Side-chain substitutions in a nanobody against a Chryseobacterium protein

The target is the Activator of Hsp90 ATPase homolog 1-like protein from Chryseobacterium.

Target sequence: METIKSEVMLLAPLKRVWDCFADPKHISKWFFATHSYKVPKAVNDLREGGKFNYTMEAKDGSFGYQFSGTIQELRDLEKILSRLDDGRSVEFHFVKIDDGTTKFTMLFEPETKNTRETQKRFWDVVLNNFEKYVEKQK

Starting nanobody, numbered sequentially along the chain: QWQLVESGGGLVQAGGSLRLSCTASGFTFSEFTMGWYRQTAGNEREWVAFILFGGSTKYADSVKGRFTISRDNAKNTVYLQMNSLKPEDTAVYYCAAIGWWSDEPSWGQGTPVTVSS

Here is the predicted structure of the unmutated complex.
Amino acid sequence: METIKSEVMLLAPLKRVWDCFADPKHISKWFFATHSYKVPKAVNDLREGGKFNYTMEAKDGSFGYQFSGTIQELRDLEKILSRLDDGRSVEFHFVKIDDGTTKFTMLFEPETKNTRETQKRFWDVVLNNFEKYVEKQK
Amino acid sequence: QWQLVESGGGLVQAGGSLRLSCTASGFTFSEFTMGWYRQTAGNEREWVAFILFGGSTKYADSVKGRFTISRDNAKNTVYLQMNSLKPEDTAVYYCAAIGWWSDEPSWGQGTPVTVSS
Repeated sequence: METIKSEVMLLAPLKRVWDCFADPKHISKWFFATHSYKVPKAVNDLREGGKFNYTMEAKDGSFGYQFSGTIQELRDLEKILSRLDDGRSVEFHFVKIDDGTTKFTMLFEPETKNTRETQKRFWDVVLNNFEKYVEKQK
Repeated sequence: QWQLVESGGGLVQAGGSLRLSCTASGFTFSEFTMGWYRQTAGNEREWVAFILFGGSTKYADSVKGRFTISRDNAKNTVYLQMNSLKPEDTAVYYCAAIGWWSDEPSWGQGTPVTVSS
């Protein structure tokens, strides 16, 4: 099954994009923190072999989701390759376009419980939230 | 080997329009972010528009509302429609292809645009 790709172009410096992506203080504010959902806790041990765990919960209590796994490869300001707890791979790529512009791309193996379209929409929302959050930072 | 070939540049009066084209060969066009950059003498290249492989677009503030980027994946072609041109739009325009795995864009040769007052 083909990987699913999602990307955004951020009007922000590479270092800021990286820091916003990796720091739990930031993660808890952009990872599905929308009008219908909250992120009660985020953990990210940013090193090879480090574990991450981002949780999201519907505010009405109807649904919860955990995005968790282990960092397998880390190239500073460039790439994070991780293995999810269910065995799927996810990659994050950071490309400097110029001093104030960064391209961010997420590639992941689809899971079988949901359609490709549903999974793509989910992660497109996450990346849109990330883009908006990062572009508001100074 | 792969190539990006720009066309459509030229001389136009202020207020006029031009449409730039860039045809790609030798790679899987539909998987790339495509962009247009421009460069004036003595300055760095600056991006003006991007279109991501999923179709989303981004514009520099200086061209927003006047320029439109689009792509035709069947023709391996990206376009830049430039309307309401101003003398400050005078530059060499470059097509760029940006892969998710690459630190540097792949560039075309450039097409000059001159906007006279």

All structures and binding effects described here are computed, not measured.

The first design makes Leu52→Asn in the binder's CDR2. The starting nanobody, our initial reference, has no reliable modelled pose, so its residues have no assignable contacts. Predicted affinity for the target falls. The variant's pose is also uncertain, leaving the result unexplained.

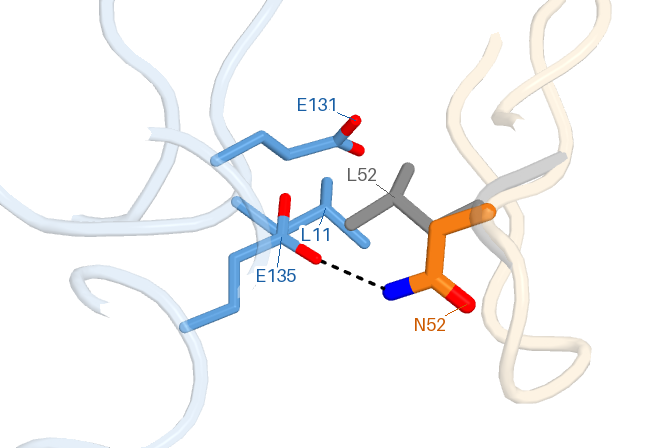
Leu52→Asn near target Leu11, Glu131 and Glu135 (blue), with the old binder laid onto the new pose, the old side chain gray and the new one orange. Only one of the repeated predictions is pictured each time, with dashes for its possible hydrogen bonds; only those that persist from model to model count as bonds in the text.

Glu31→Ile replaces an acidic CDR1 side chain with a branched hydrocarbon. Modelled binding drops. The charge may be useful, but there is no dependable pose to show how.

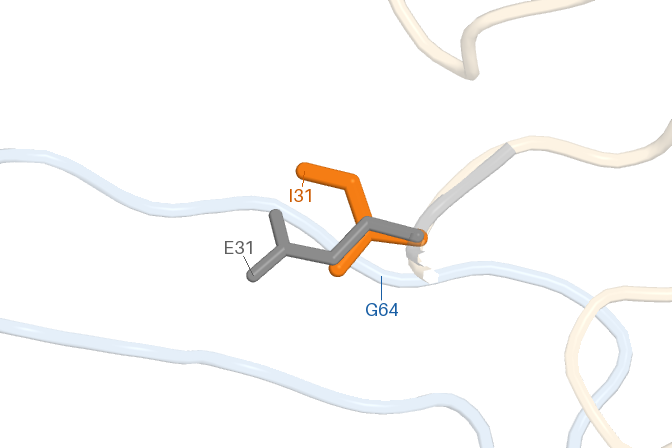
Glu31→Ile near target Gly64, with the old binder laid onto the new pose.

Gly99→Met adds a long side chain to CDR3. The substitution is predicted to be unfavorable. The pose stays unresolved, though the loop may need glycine's small size or flexibility.

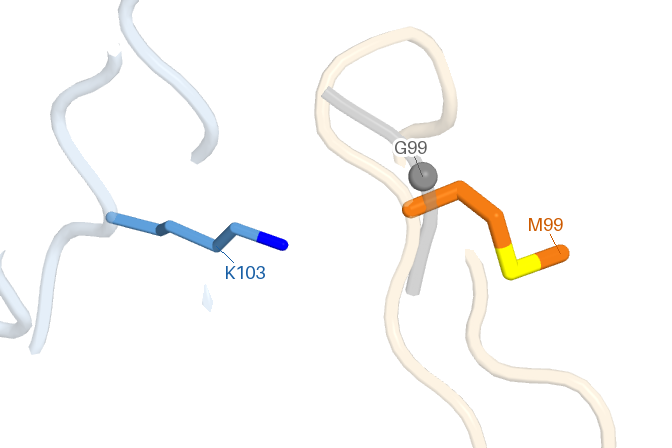
Gly99→Met, shown with target Lys103.

Lys58→Phe trades a positive charge in CDR2 for an aromatic ring. This variant is expected to engage the target less strongly than the reference. No trustworthy contacts emerge to explain why.

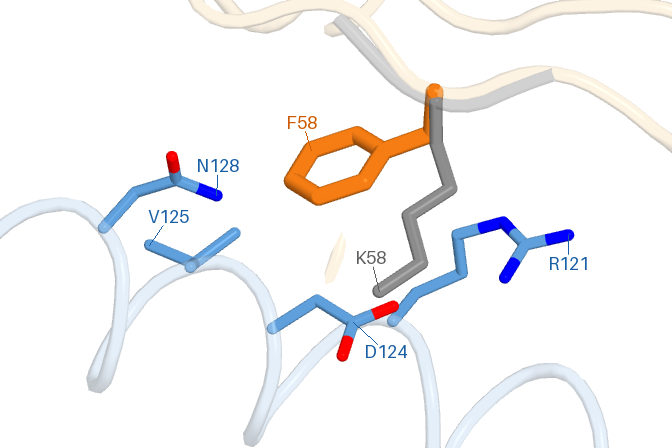
Lys58→Phe near target Arg121, Asp124, Val125 and Asn128, with the old binder laid onto the new pose.

Thr33→Val, in CDR1, swaps a hydroxyl for a methyl group. Computed affinity falls. Placement remains uncertain, but the two side chains are so alike in shape that the hydroxyl probably matters.

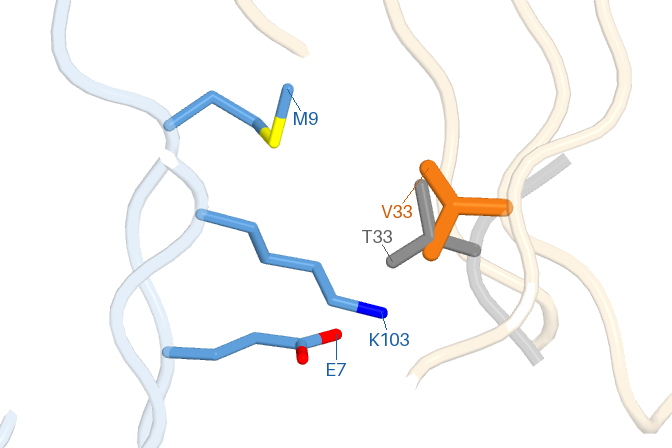
Thr33→Val beside target Glu7, Met9 and Lys103.

Phe53→Tyr adds a hydroxyl to a CDR2 ring. Predicted binding drops, and without a settled pose the cause is unclear.

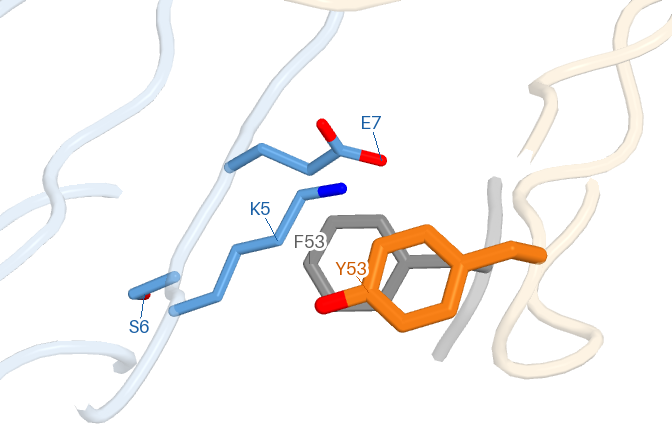
Phe53→Tyr with target Lys5, Ser6 and Glu7.

Thr33→Tyr keeps a hydroxyl at this CDR1 position but mounts it on a large ring. The modelled effect is unfavorable. Contacts are again uncertain, though a hydroxyl alone seems insufficient without threonine's compact shape.

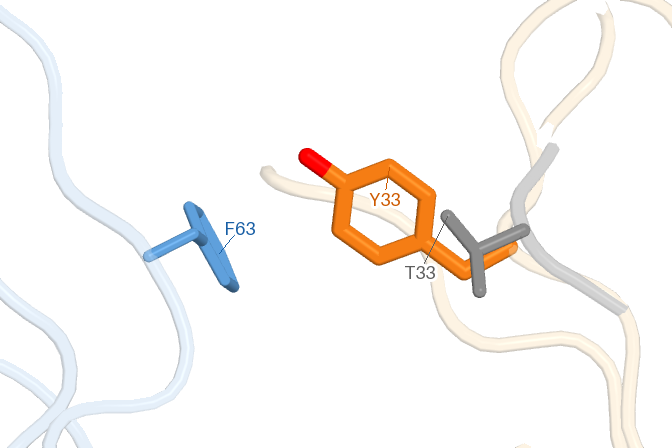
Thr33→Tyr near target Phe63, with the old binder laid onto the new pose.

Ile98→Val shortens a CDR3 side chain by one carbon. The variant is predicted to bind less strongly, so the starting sequence remains the reference. Lost packing is plausible, but no reliable pose confirms it.

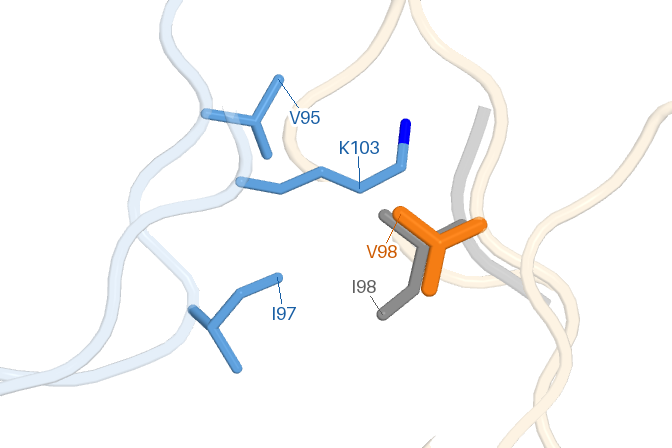
Ile98→Val beside target Val95, Ile97 and Lys103.

Trp100→Leu replaces a bulky CDR3 ring system, whose contacts are unknown, with a smaller aliphatic group. Predicted affinity rises sharply, and this design becomes the reference. The binder now adopts a defined pose, with Leu100 resting against His93, Thr105 and Leu107 on the target's strands. Leucine probably fits a patch that cannot accommodate tryptophan.

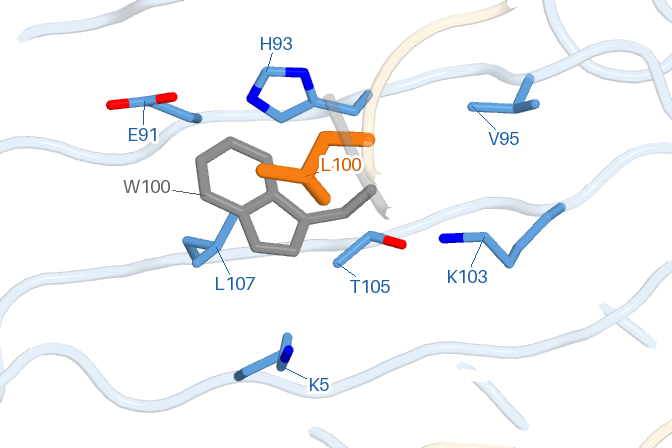
Trp100→Leu among target residues including His93, Thr105 and Leu107.

Thr33→Asp alters a binder residue that, in the new reference, hydrogen-bonds to target Glu7 and lies against target Lys103. Modelled binding drops steeply. The defined pose disappears, plausibly because aspartate repels Glu7 and cannot donate a hydrogen bond to it. A need for a small donor would also account for the valine and tyrosine results.

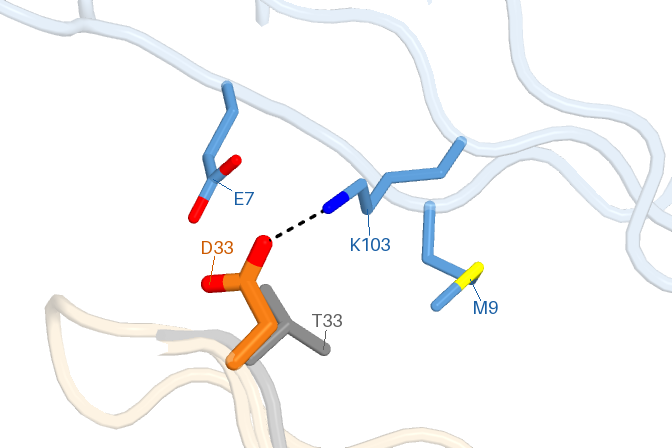
Thr33→Asp with target Glu7, Met9 and Lys103.

Phe50→Met changes a CDR2 residue that sits against target Met9 and Ile97. The prediction is unfavorable. Methionine reaches the same partners, while binder Trp47 loses hydrogen bonds to target Asp98 and Thr101. A rigid ring may support this hydrophobic contact better than a flexible chain.

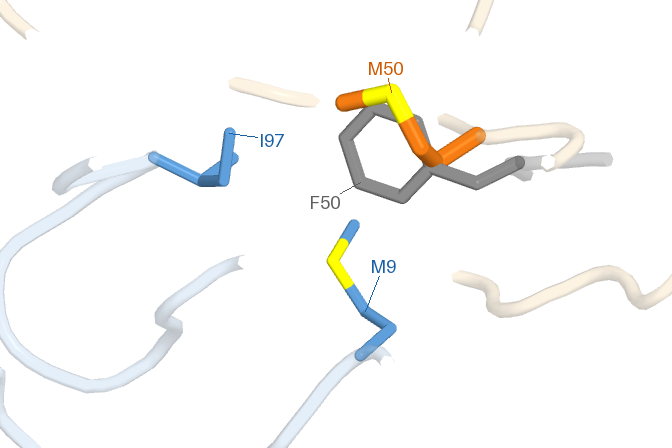
Phe50→Met beside target Met9 and Ile97.

Leu100→Lys puts a charge where the binder meets target His93, Thr105 and Leu107. The variant is expected to engage the target less strongly than the reference. Lysine keeps His93 and Leu107 but loses Thr105, although the backbone of binder Ile98 gains a hydrogen bond to target Lys103. The patch seems to prefer a medium-sized, branched hydrophobic group.

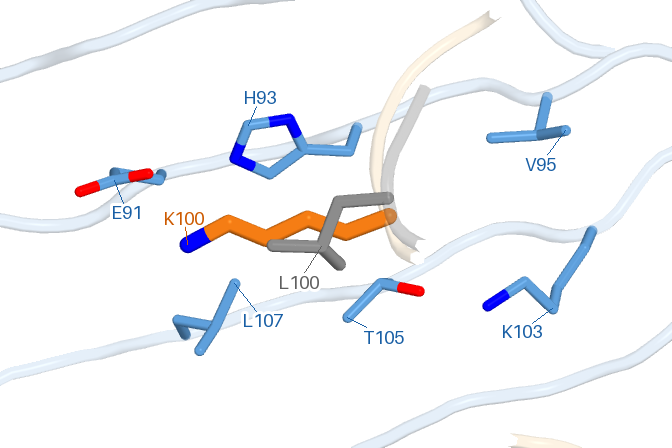
Leu100→Lys among target residues including His93, Lys103, Thr105 and Leu107.

Pro105→Leu replaces a CDR3 proline that has no consistent contact with the target. Computed affinity rises, and the substitution is carried forward. Leu105 only grazes target Lys96 and Ile97, and binder Leu52 loses contact with target Val8. These changes hardly explain the gain, which may instead come from freeing the loop's backbone from proline's constraint.

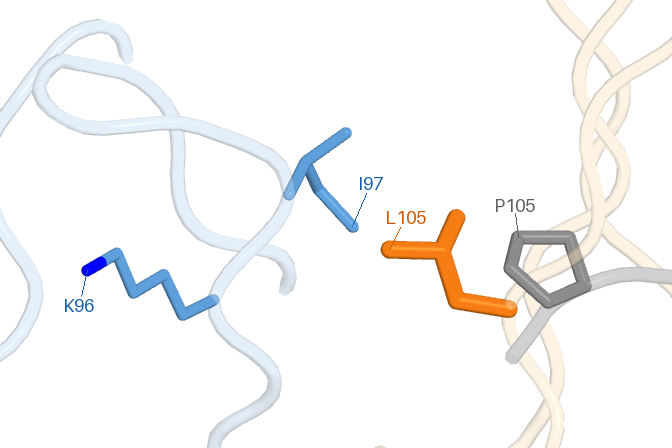
Pro105→Leu near target Lys96 and Ile97.

Trp101→Thr shrinks a CDR3 residue that lies across target Arg75, Glu78, Lys79 and His93. Predicted binding rises, making this the new reference. Threonine just brushes target His93 and Val95. A large, mostly nonpolar ring may have been a poor neighbor for charged residues that prefer to stay hydrated.

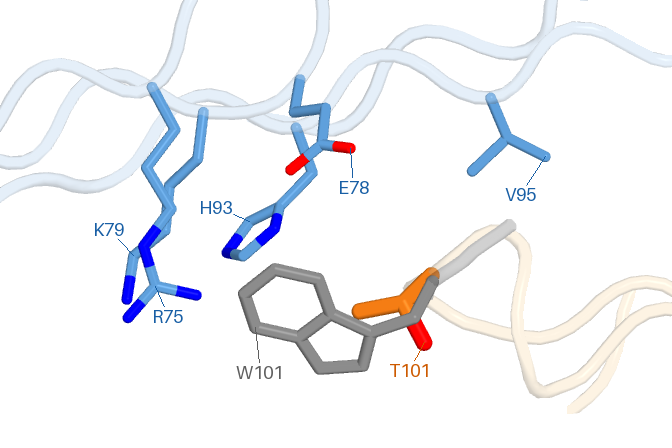
Trp101→Thr with target Arg75, Glu78, Lys79, His93 and Val95.

Thr101→Leu changes that same binder position, now in light contact with target His93 and Val95. The computed effect is unfavorable. Leucine skims both, along with target Arg75 and Glu78. Elsewhere, binder Trp47 gains hydrogen bonds to target Asp98 and Thr101, while binder Tyr37 loses target Ile97 and Asp98, and binder Thr33 loses target Met9. As with tryptophan, hydrophobic bulk near the charged patch may be the problem.

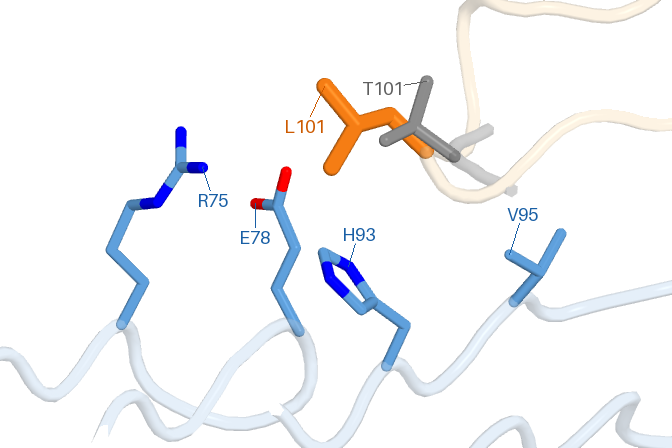
Binder Thr101→Leu near target Arg75, Glu78, His93 and Val95.

Gly99→Tyr adds a ring to a binder residue whose backbone hydrogen-bonds to target Lys103. The variant is predicted to bind far less strongly than the reference. The backbone bond survives, but binder Thr33, Tyr37 and Trp47 change contacts just as in the previous design. Making room for the ring may shift how the nanobody sits.

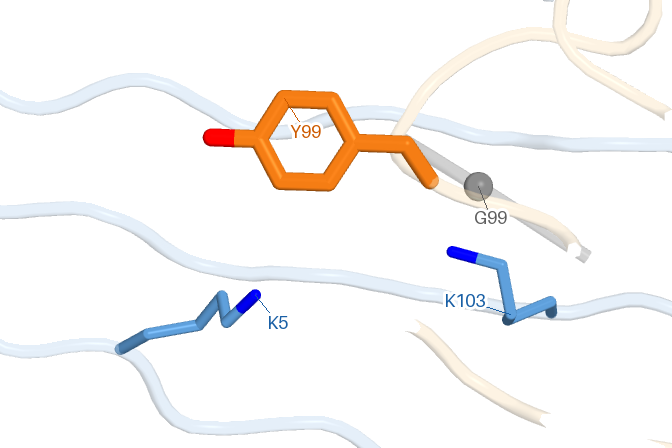
Gly99→Tyr with target Lys5 and Lys103.

Gly99→Asp places an acid at the same backbone contact with target Lys103. Predicted affinity falls sharply. Despite the opposite charge nearby, the binder can no longer be placed reliably. Since methionine, tyrosine and aspartate all lose ground, this position probably needs glycine's size or backbone freedom.

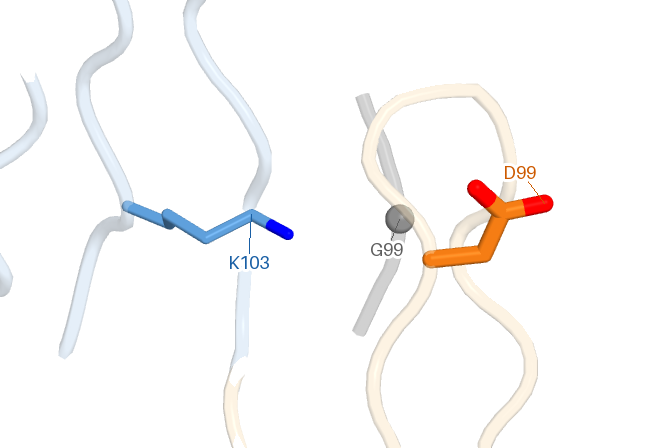
Binder Gly99→Asp beside target Lys103.

Leu52→Val shortens a CDR2 side chain that touches target Glu7 and Met9. Modelled binding drops. Valine keeps Glu7 but no longer reaches Met9, suggesting a need for hydrophobic reach, which asparagine also lacks.

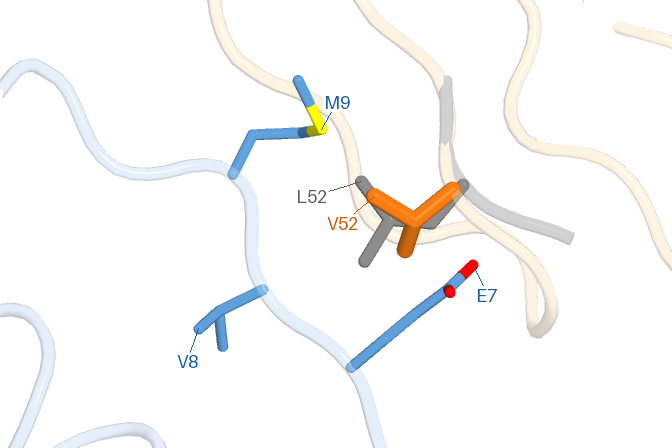
Leu52→Val with target Glu7, Val8 and Met9.

The top-ranked design in the series combines Trp100→Leu, Trp101→Thr and Pro105→Leu. Its predicted binding is far better than that of the start, and its interface is modelled with moderate confidence.

Final sequence: QWQLVESGGGLVQAGGSLRLSCTASGFTFSEFTMGWYRQTAGNEREWVAFILFGGSTKYADSVKGRFTISRDNAKNTVYLQMNSLKPEDTAVYYCAAIGLTSDELSWGQGTPVTVSS

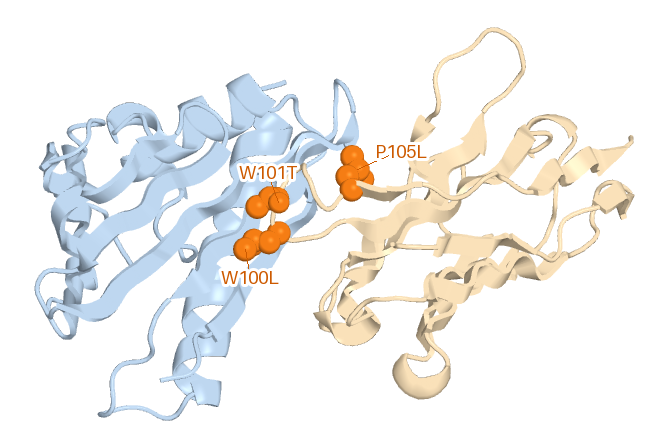
The final complex, with the target pale blue, the binder pale orange and the side chains that differ from the start as orange spheres.

The predictions favor a binder that covers the target's strands with well-sized hydrophobic groups. In CDR3, that means Leu100 against target His93, Thr105 and Leu107, and Ile98 against target Ile97 and Lys103, with the backbones of binder Ile98 and Gly99 hydrogen-bonding to that lysine. In CDR2, Phe50 and Leu52 share target Met9, while Phe53 covers target Lys5 and Glu7. At the binder's lightly contacting positions, small, polar threonine is preferred at 101, and leucine over proline at 105.

Polar partners complete the modelled interface. Binder Thr33 hydrogen-bonds to target Glu7, binder Glu31 forms a salt bridge with target Lys5, and binder Lys58 pairs with Glu131 and Glu135 on a target helix. Framework Tyr37 bonds to target Asp98 and framework Trp47 rests on target Leu11, though neither is tested by substitution.

The predictions disfavor side chains at binder position 99, great bulk or a positive charge at 100, larger hydrophobic groups at 101, and shorter ones at 52 or 98. They also favor leaving the binder's Glu31, Thr33, Phe50, Phe53 and Lys58 as they are.